User: How can a small protein cover a greasy spread of strands, helices and loops while also satisfying the charged and polar groups around it? The target is a PTS EIIA type-2 domain-containing protein from Veillonella, and the binder is an 80-residue minibinder.

Target sequence: MKITDLLKPQSILLNASPTNKADAIYTLGDLMDKGGNLSDKAEYLEAVFAREESGSTGLGDGIATPHAKSAGVKEAGLAAMVVPNGVDFEALDGQPSRLFFMIAAPEGAAIM

Starting binder: DFITIRRIRSRRRNGNTYSVYRLRDEDDGSALLAVVERAPDGRMALPAFLFAPEISDAQFDDLIDAHERDPNKLRQLYRQ

Structure prediction before any mutation:
């Protein structure tokens, strides 16, 4: 399945206002779930939060890529969220994050 | 990670910076493009996705012009 097949219109939100890092992850989780990619949203999001503990996916320059492999993912997916005014995502450069690409993969995916 | 993101093009227009980011799937090499607008104060918007690995200068200019006319519309472009 190509990356162009992973991003569905229902998993895109252009004008979001999450209030904190966790709220941003939960909002992205809802967008991912709308794409039909998750068999267990809570299990997937637990994996995303666990991955964040090993180092922020707020890469800097306003961009964040929260992600995880999880048994709660039945099919790989991509969600996109724009927070025009920014939210603190603990980015490596200390700046607010404004463009989010959330990536979900089943356990046993060849590369992650 | 299995998806990479890289900025492949940037352009300033009317005080804003427009960038093209390529999201690439490391498994199969497929890619899509996100066109991003950043205002001087840092505010960001997402004018377009292109479901293609590249964008021409003319297409990029046309997307910027279209976005500035109707900034709330997300444009999704496919290769035909």
């Amino acid at each position: 399945m190509k990356i162009t097949d992973l991003l569905k219109p229902q998993s895109i939100l252009l004008n979001a206002s999450p209030t904190n890092k966790a709220d941003a992850i939960y909002t992205l989780g809802d967008l991912m779930d709308k794409g039909g990619n998750l068999s267990d949203k809570a299990e997937y999001l637990e994996a995303v939060f666990a991955r964040e503990e090993s180092g922020s996916t707020g890469l800097g320059d306003g961009i964040a890529t929260p992600h995880a492999k999880s048994a709660g993912v039945k099919e790989a997916g991509l969600a996109a969220m724009v927070v025009p005014n920014g939210v603190d995502f603990e980015a490596l450069d200390g700046q607010p994050s404004r463009l989010f690409f959330m990536i979900a993969a089943p356990e046993g995916a060849a590369i992650m | 990670d299995f998806i990479t993101i890289r900025r492949i093009r940037s352009r300033r227009r009317n005080g804003n910076t427009y960038s093209v980011y390529r999201l690439r799937d490391e498994d199969d090499g497929s890619a899509l493009l996100a066109v991003v607008e950043r205002a001087p104060d840092g505010r960001m918007a997402l004018p377009a996705f292109l479901f293609a690995p590249e964008i021409s200068d003319a297409q990029f200019d046309d997307l910027i012009d279209a976005h500035e006319r109707d900034p709330n519309k997300l444009r999704q472009l496919y290769r035909q």

Reply: It has to match both shape and chemistry. The starting binder lays its strands across the target's Leu7, Ile12, Leu14 and Phe101, while its Arg7 and Arg38 form salt bridges with target Asp61. All structures and outcomes here are computed, not measured. Each mutant is built from, and compared with, the best design so far.

User: What happens with Ala34→Gly and Leu46→Tyr in the binder? Ala34 grazes target Phe101, and Leu46 rests against target Leu14 and Val82.

Reply: Predicted affinity falls sharply, and no reliable bound arrangement emerges. Glycine may loosen the strand, or tyrosine may crowd leucine's niche.

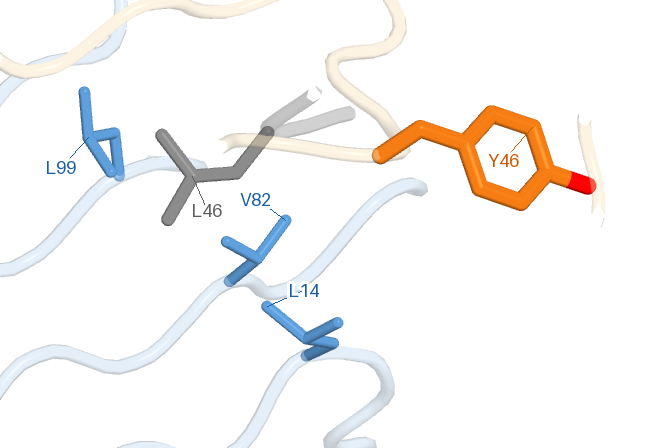
Leu46→Tyr, overlaid on the earlier pose, near target Leu14, Val82 and Leu99, with old side chains gray, new ones orange and target residues blue. The close-ups each come from a single predicted structure, whose polar contacts are dashed; only those that persist from model to model count as bonds in the text.

User: And Phe2→His, Asp28→Phe and Leu74→Val? On the target, Phe2 contacts Ile111 and Met112, Asp28 brushes Met1 and Lys2, and Leu74 spans Ile12 and Leu14.

Reply: This mutant is predicted to bind much worse. Phe28 reaches target Ile111, but His2 only skims it, and Val74 loses target Ile12. Reduced hydrophobic coverage is a plausible cause.

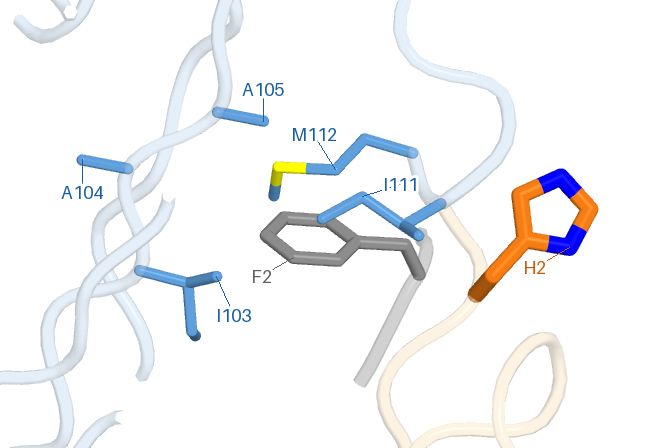
Phe2→His near target Ile111 and Met112.

User: What about Phe2→Ile, at that same spot, with Phe51→Val, which sits against target Thr4?

Reply: Predicted binding is reduced. Val51 keeps its contact, while Ile2 merely grazes target Ala110 and Ile111. Greasiness alone may not replace the ring.

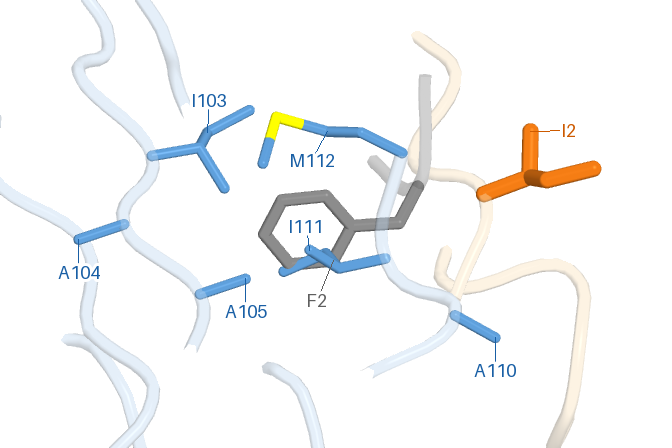
Phe2→Ile near target Ala110, Ile111 and Met112.

User: Asp27 lightly touches target Ala110 and Ile111. How does Asp27→Val fare with Leu74→Ile, beside target Ile12 and Leu14?

Reply: The pair is predicted to impair binding severely. Val27 finds no lasting partner, and Ile74 keeps only target Leu14. Branching near the backbone may limit its reach.

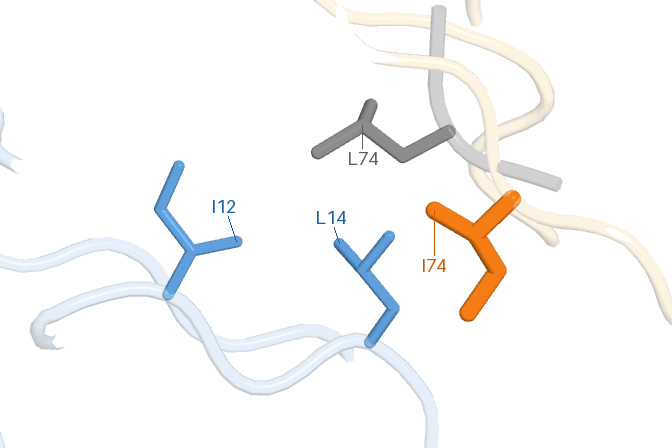
Leu74→Ile near target Ile12 and Leu14.

User: Consider Asp27→Thr, Met44→Asp and Phe49→Met. Met44 lies against target Arg98 and Leu99 and shares a backbone hydrogen bond with target Pro84. Phe49 contacts target Leu7, Ile12, Ala80 and Phe101.

Reply: Predicted affinity drops steeply, leaving no trustworthy model of the complex. A carboxylate beside target Leu99 could be costly, though three changes share the outcome.

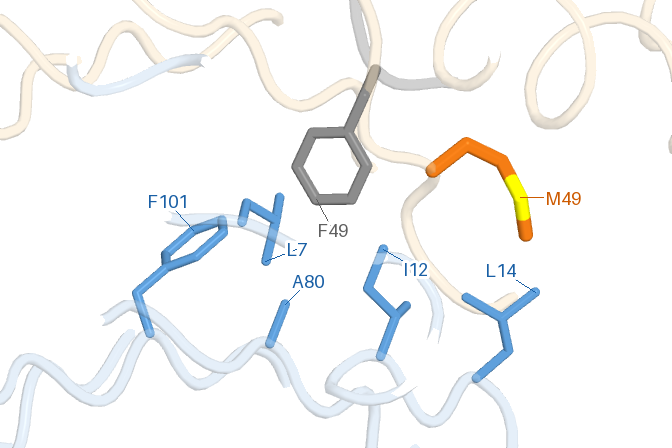
Phe49→Met, overlaid on the earlier pose, near target Leu7, Ile12, Ala80 and Phe101.

User: What of Arg12→Glu and Tyr78→Arg? Neither old residue consistently touches the target.

Reply: They are predicted to improve binding, and this becomes the best design so far. Glu12 stays clear of the target, and Arg78 just brushes target Thr4. The contacts don't explain the gain.

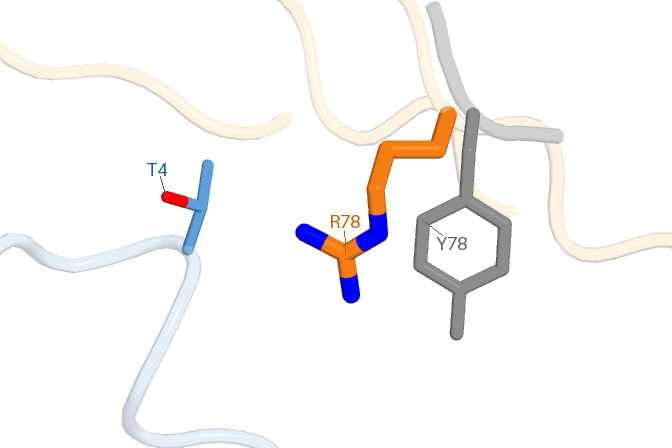
Tyr78→Arg near target Thr4.

User: From there, how do Phe2→Glu, Leu46→His and Phe51→Ile do? Phe2 now contacts target Met112, Leu46 target Leu14 and Val82, and Phe51 target Thr4.

Reply: Predicted binding is greatly reduced. Glu2 and Ile51 keep those partners, but His46 loses both of its own. As with tyrosine, a polar ring may suit this oily niche poorly.

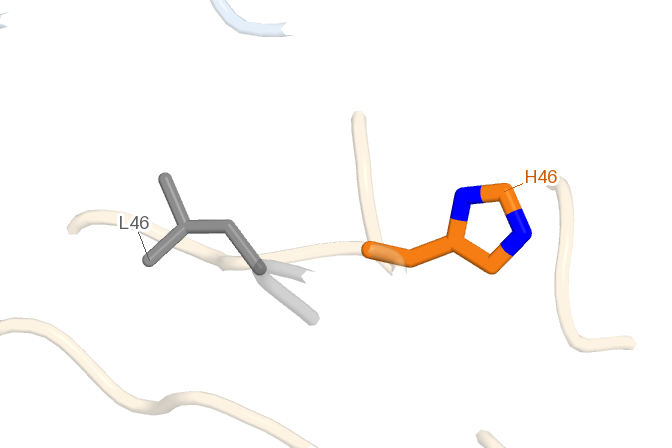
Leu46→His, with the old binder overlaid on the new pose and no target residue close enough to draw.

User: And Tyr21→Asn, Ala34→Glu and Phe49→Tyr? Tyr21 hydrogen-bonds to target Asp61 and leans on target Ile63. Ala34 and Phe49 both neighbor target Phe101.

Reply: The mutant is predicted to bind far worse, with no dependable placement on the target. All three changes bring polar groups toward hydrophobic surface, where shedding water is probably expensive.

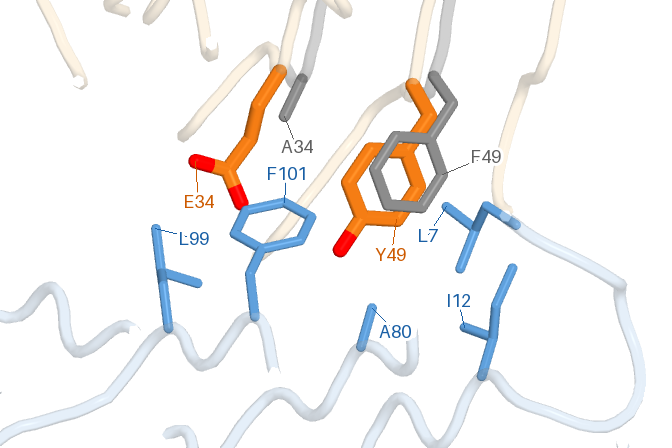
Phe49→Tyr and Ala34→Glu near target Leu7, Ile12 and Phe101.

User: What about Leu23→Ile and Leu32→Ile? Leu23 contacts target Phe101, while Leu32 now only skims target Ile3, Leu7 and Leu78.

Reply: Predicted affinity falls heavily. Ile23 retains target Phe101 and Ile32 meets target Thr4 and Leu78, but binder Arg43 loses its hydrogen bond to target Asn85, and binder Phe49 loses target Ile12. The altered branching may shift the whole sheet.

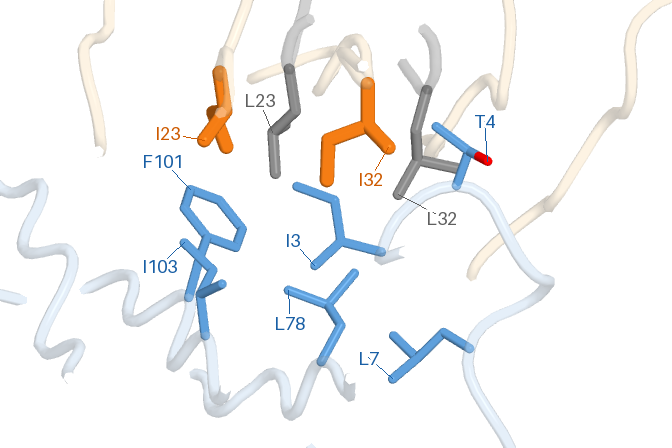
Leu32→Ile and Leu23→Ile near target Thr4, Leu78 and Phe101.

User: Take Phe2→Asp, Arg43→Gly and Met44→Leu. On the target, Phe2 touches Met112, Arg43 holds Pro84 and Asn85, and Met44 engages Pro84, Arg98 and Leu99.

Reply: Together they are predicted to impair binding greatly. Asp2 adds a backbone hydrogen bond to target Ile111, but Gly43 only grazes target Arg98, the sole partner Leu44 keeps. Releasing the target loop around Pro84 likely hurts.

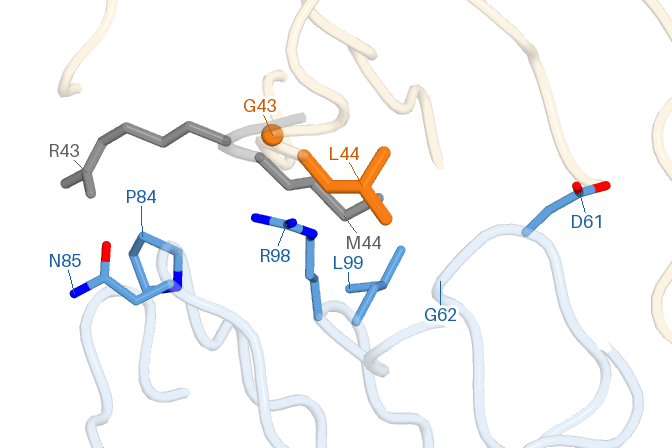
Met44→Leu and Arg43→Gly near target Pro84, Asn85, Arg98 and Leu99.

User: How about Phe2→Ile, Asp27→Leu and Phe49→Val? Phe2 contacts target Met112, Asp27 brushes target Ala110, and Phe49 covers the patch around target Leu7.

Reply: This one is predicted to bind worse. Leu27 settles against target Ala110, but Ile2 disengages and Val49 hardly reaches target Leu7. Valine may be too small here.

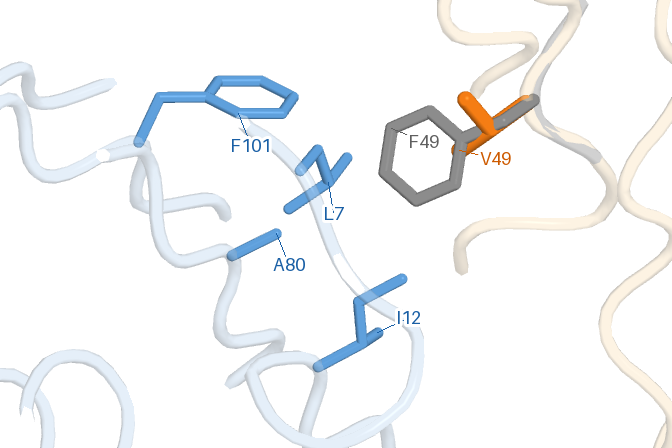
Phe49→Val near target Leu7, Ile12, Ala80 and Phe101.

User: What follows from Leu23→Tyr, against target Phe101, and Leu32→Ala, near target Ile3, Leu7 and Leu78?

Reply: Predicted binding is sharply reduced. Tyr23 keeps its partner and Ala32 grazes target Thr4, while binder Ser30 loses its hydrogen bond to the target's Ile3 backbone. Enlarging one side chain and shrinking another may tilt the interface.

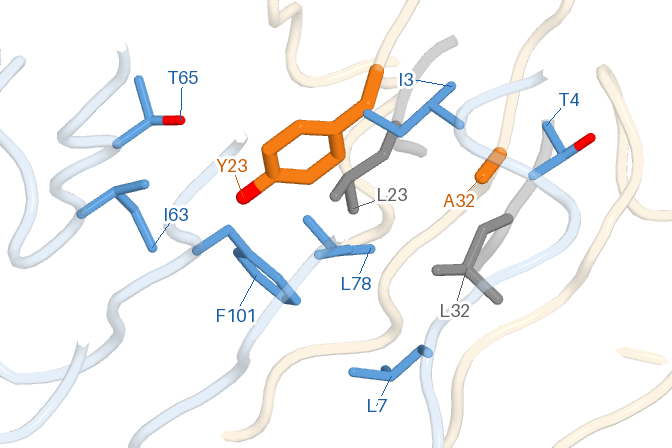
Leu23→Tyr and Leu32→Ala near target Ile3, Thr4 and Phe101.

User: And Leu23→Lys with Phe51→Leu, whose old side chains meet target Phe101 and Thr4, respectively?

Reply: Predicted affinity falls a long way. Leu51 still meets target Thr4, but Lys23 leaves target Phe101 and only brushes target Ile3. A charge is probably unwelcome on that nonpolar surface.

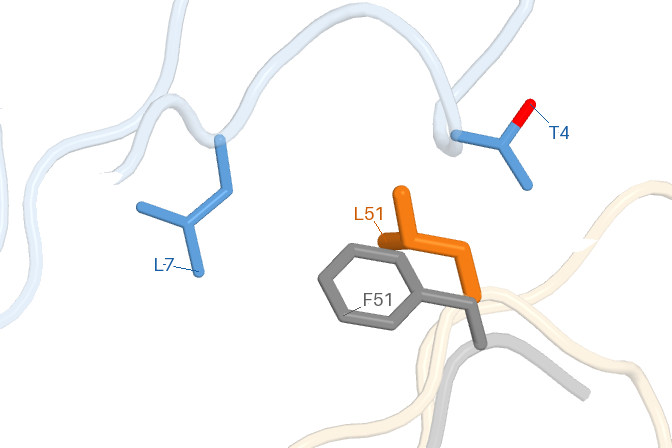
Phe51→Leu near target Thr4 and Leu7.

User: What about Val36→Ala, Ala52→Ser and Gln76→Met? All make glancing contacts: Val36 with target Leu99, Ala52 with target Thr4, and Gln76 with target Pro9 and Ile12.

Reply: Predicted affinity rises, making this the best design so far. Ala36 still skims target Leu99, Ser52 lets go, and Met76 nestles against target Pro9 and Ile12. Replacing an amide with a nonpolar chain plausibly helps there, although no mutant isolates it.

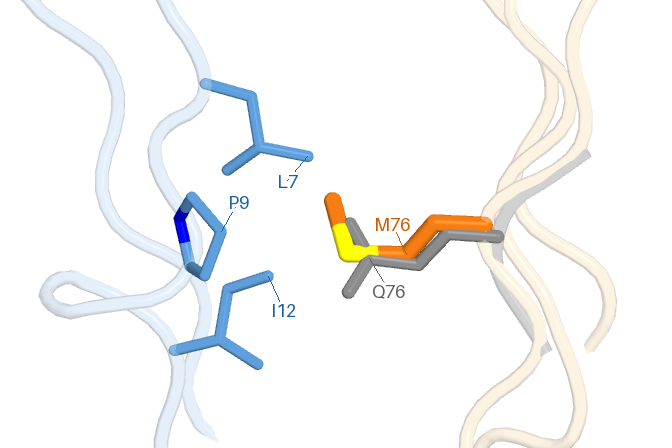
Gln76→Met near target Leu7, Pro9 and Ile12.

User: On that background, consider Ile3→Gly, Asp27→Arg and Leu74→Val. Binder Ile3 contacts the target's Ile3 and Ile103, Asp27 grazes target Met112, and Leu74 spans target Ile12 and Leu14.

Reply: The mutant is predicted to bind worse. Gly3 scarcely reaches target Ile103, Arg27 has no stable partner, and Val74 again loses target Ile12. Binder Arg38 also loses its salt bridge. The smaller residues probably leave gaps.

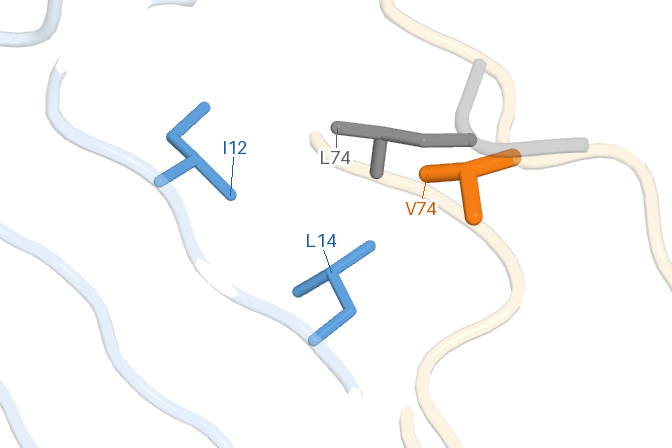
Leu74→Val near target Ile12 and Leu14.

User: And Arg9→Glu, Leu32→Met and Phe49→Ile? Arg9 has no regular partner, Leu32 now contacts target Ile3 and Thr4, and Phe49 touches target Leu7, Ile12, Ala80 and Phe101.

Reply: Predicted binding is improved, and all three carry forward in the best design so far. Glu9 stays off the target, Met32 keeps only target Ile3, and Ile49 only target Leu7. These sparser contacts don't account for the result; easier fit or altered overall charge might.

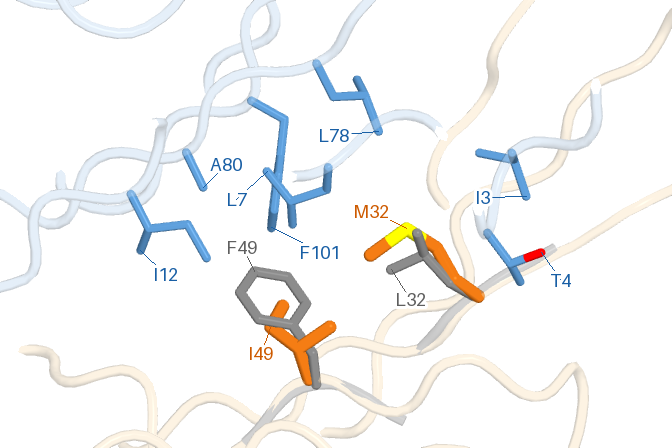
Leu32→Met and Phe49→Ile near target Ile3, Leu7 and Phe101.

User: What about Phe2→Ile, Gly42→Glu and Ile49→Trp? Phe2 now rests on target Ile103 and Ala105, Gly42's backbone hydrogen-bonds to target Arg98, and Ile49 touches target Leu7.

Reply: The combination is predicted to impair binding. Glu42 keeps the bond, and Trp49 adds target Leu78, Ala80 and Phe101. However, Ile2 shifts to target Ile111 and Met112, and binder Asp1 loses target His67. That displacement may outweigh the extra coverage.

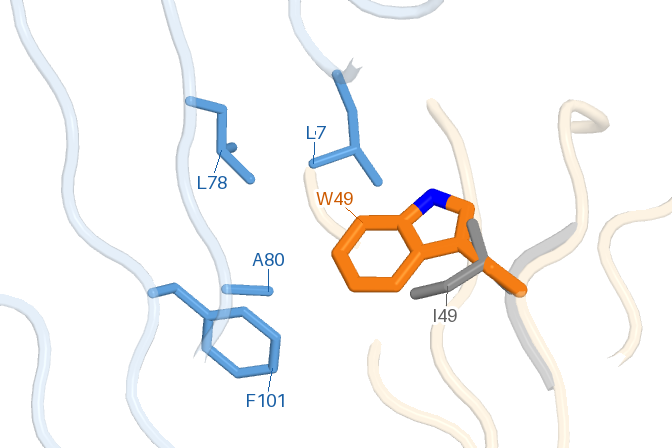
Ile49→Trp near target Leu7, Leu78, Ala80 and Phe101.

User: How do Ile3→Trp, Arg38→Met and Phe51→Lys fare? Binder Ile3 contacts target Ile3 and Ile103, and Phe51 target Thr4. Arg38 bonds to target Asp61's side chain and backbone, though it lies near the like charge of target Arg98.

Reply: Predicted affinity falls. Trp3 adds target Leu6 and Leu78, and Lys51 keeps target Thr4, but Met38 merely brushes target Asp61. The added bulk seemingly cannot repay the lost polar bonds.

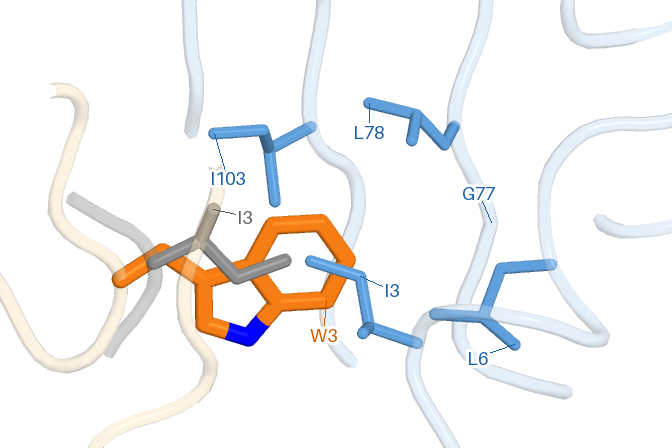
Ile3→Trp near target Ile3, Leu6, Leu78 and Ile103.

User: And Ser30→Leu, Arg38→Asn and Met44→Leu? Ser30 touches target Lys2 and hydrogen-bonds to the target's Ile3 backbone. Arg38 holds target Asp61, and Met44 engages target Pro84, Arg98 and Leu99.

Reply: This mutant is predicted to bind much worse. Leu44 keeps those partners and adds target Val82, but Leu30 touches only target Lys2 and Asn38 detaches. Losing two polar anchors is the likely cost.

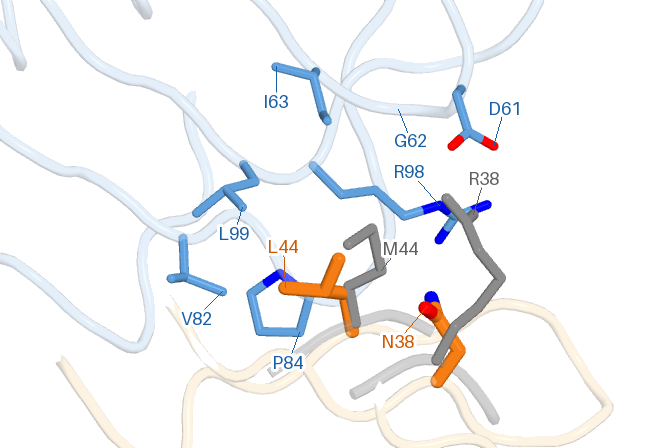
Met44→Leu and Arg38→Asn near target Asp61, Val82, Pro84 and Arg98.

User: Which design is best overall?

Reply: It is the one combining Arg9→Glu, Arg12→Glu, Leu32→Met, Val36→Ala, Phe49→Ile, Ala52→Ser, Gln76→Met and Tyr78→Arg. It is predicted to bind far better than the start, with a confidently modelled interface.

Final binder: DFITIRRIESRERNGNTYSVYRLRDEDDGSAMLAVAERAPDGRMALPAILFSPEISDAQFDDLIDAHERDPNKLRMLRRQ

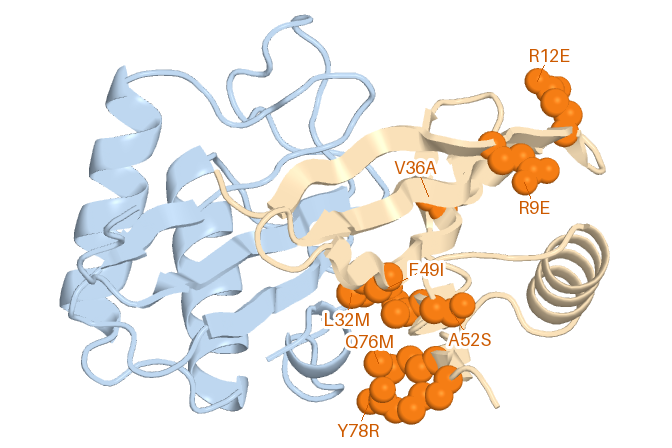
The whole final complex, with the target pale blue, the binder pale orange and side chains that differ from the start as orange spheres.

User: So what does this target want from a binder?

Reply: The predictions favor closely fitted hydrophobic side chains ringed by polar anchors, though changes always come in groups, so individual preferences are inferences.

The favored nonpolar contacts are binder Phe2 and Ile3 by target Ile103, Leu23 and Ala34 on target Phe101, and Leu46 on target Leu14 and Val82. Binder Leu74 spans target Ile12 and Leu14, with Met76 beside target Pro9. Flexible Met32 suits target Ile3, and medium-sized Ile49 suffices against target Leu7.

The favored anchors are binder Arg7 and Arg38 at target Asp61, Asp1 at target His67, and Ser30 at the target's Ile3 backbone. Binder Gly42, Arg43 and Met44 supply hydrogen bonds to target Arg98, Asn85 and Pro84, respectively.

The predictions disfavor polar or charged groups at binder positions 23, 34 and 46, valine or isoleucine at 74, and replacing Phe2. They also argue against trading a polar anchor for bulk, since touching more target residues does not reliably raise predicted affinity.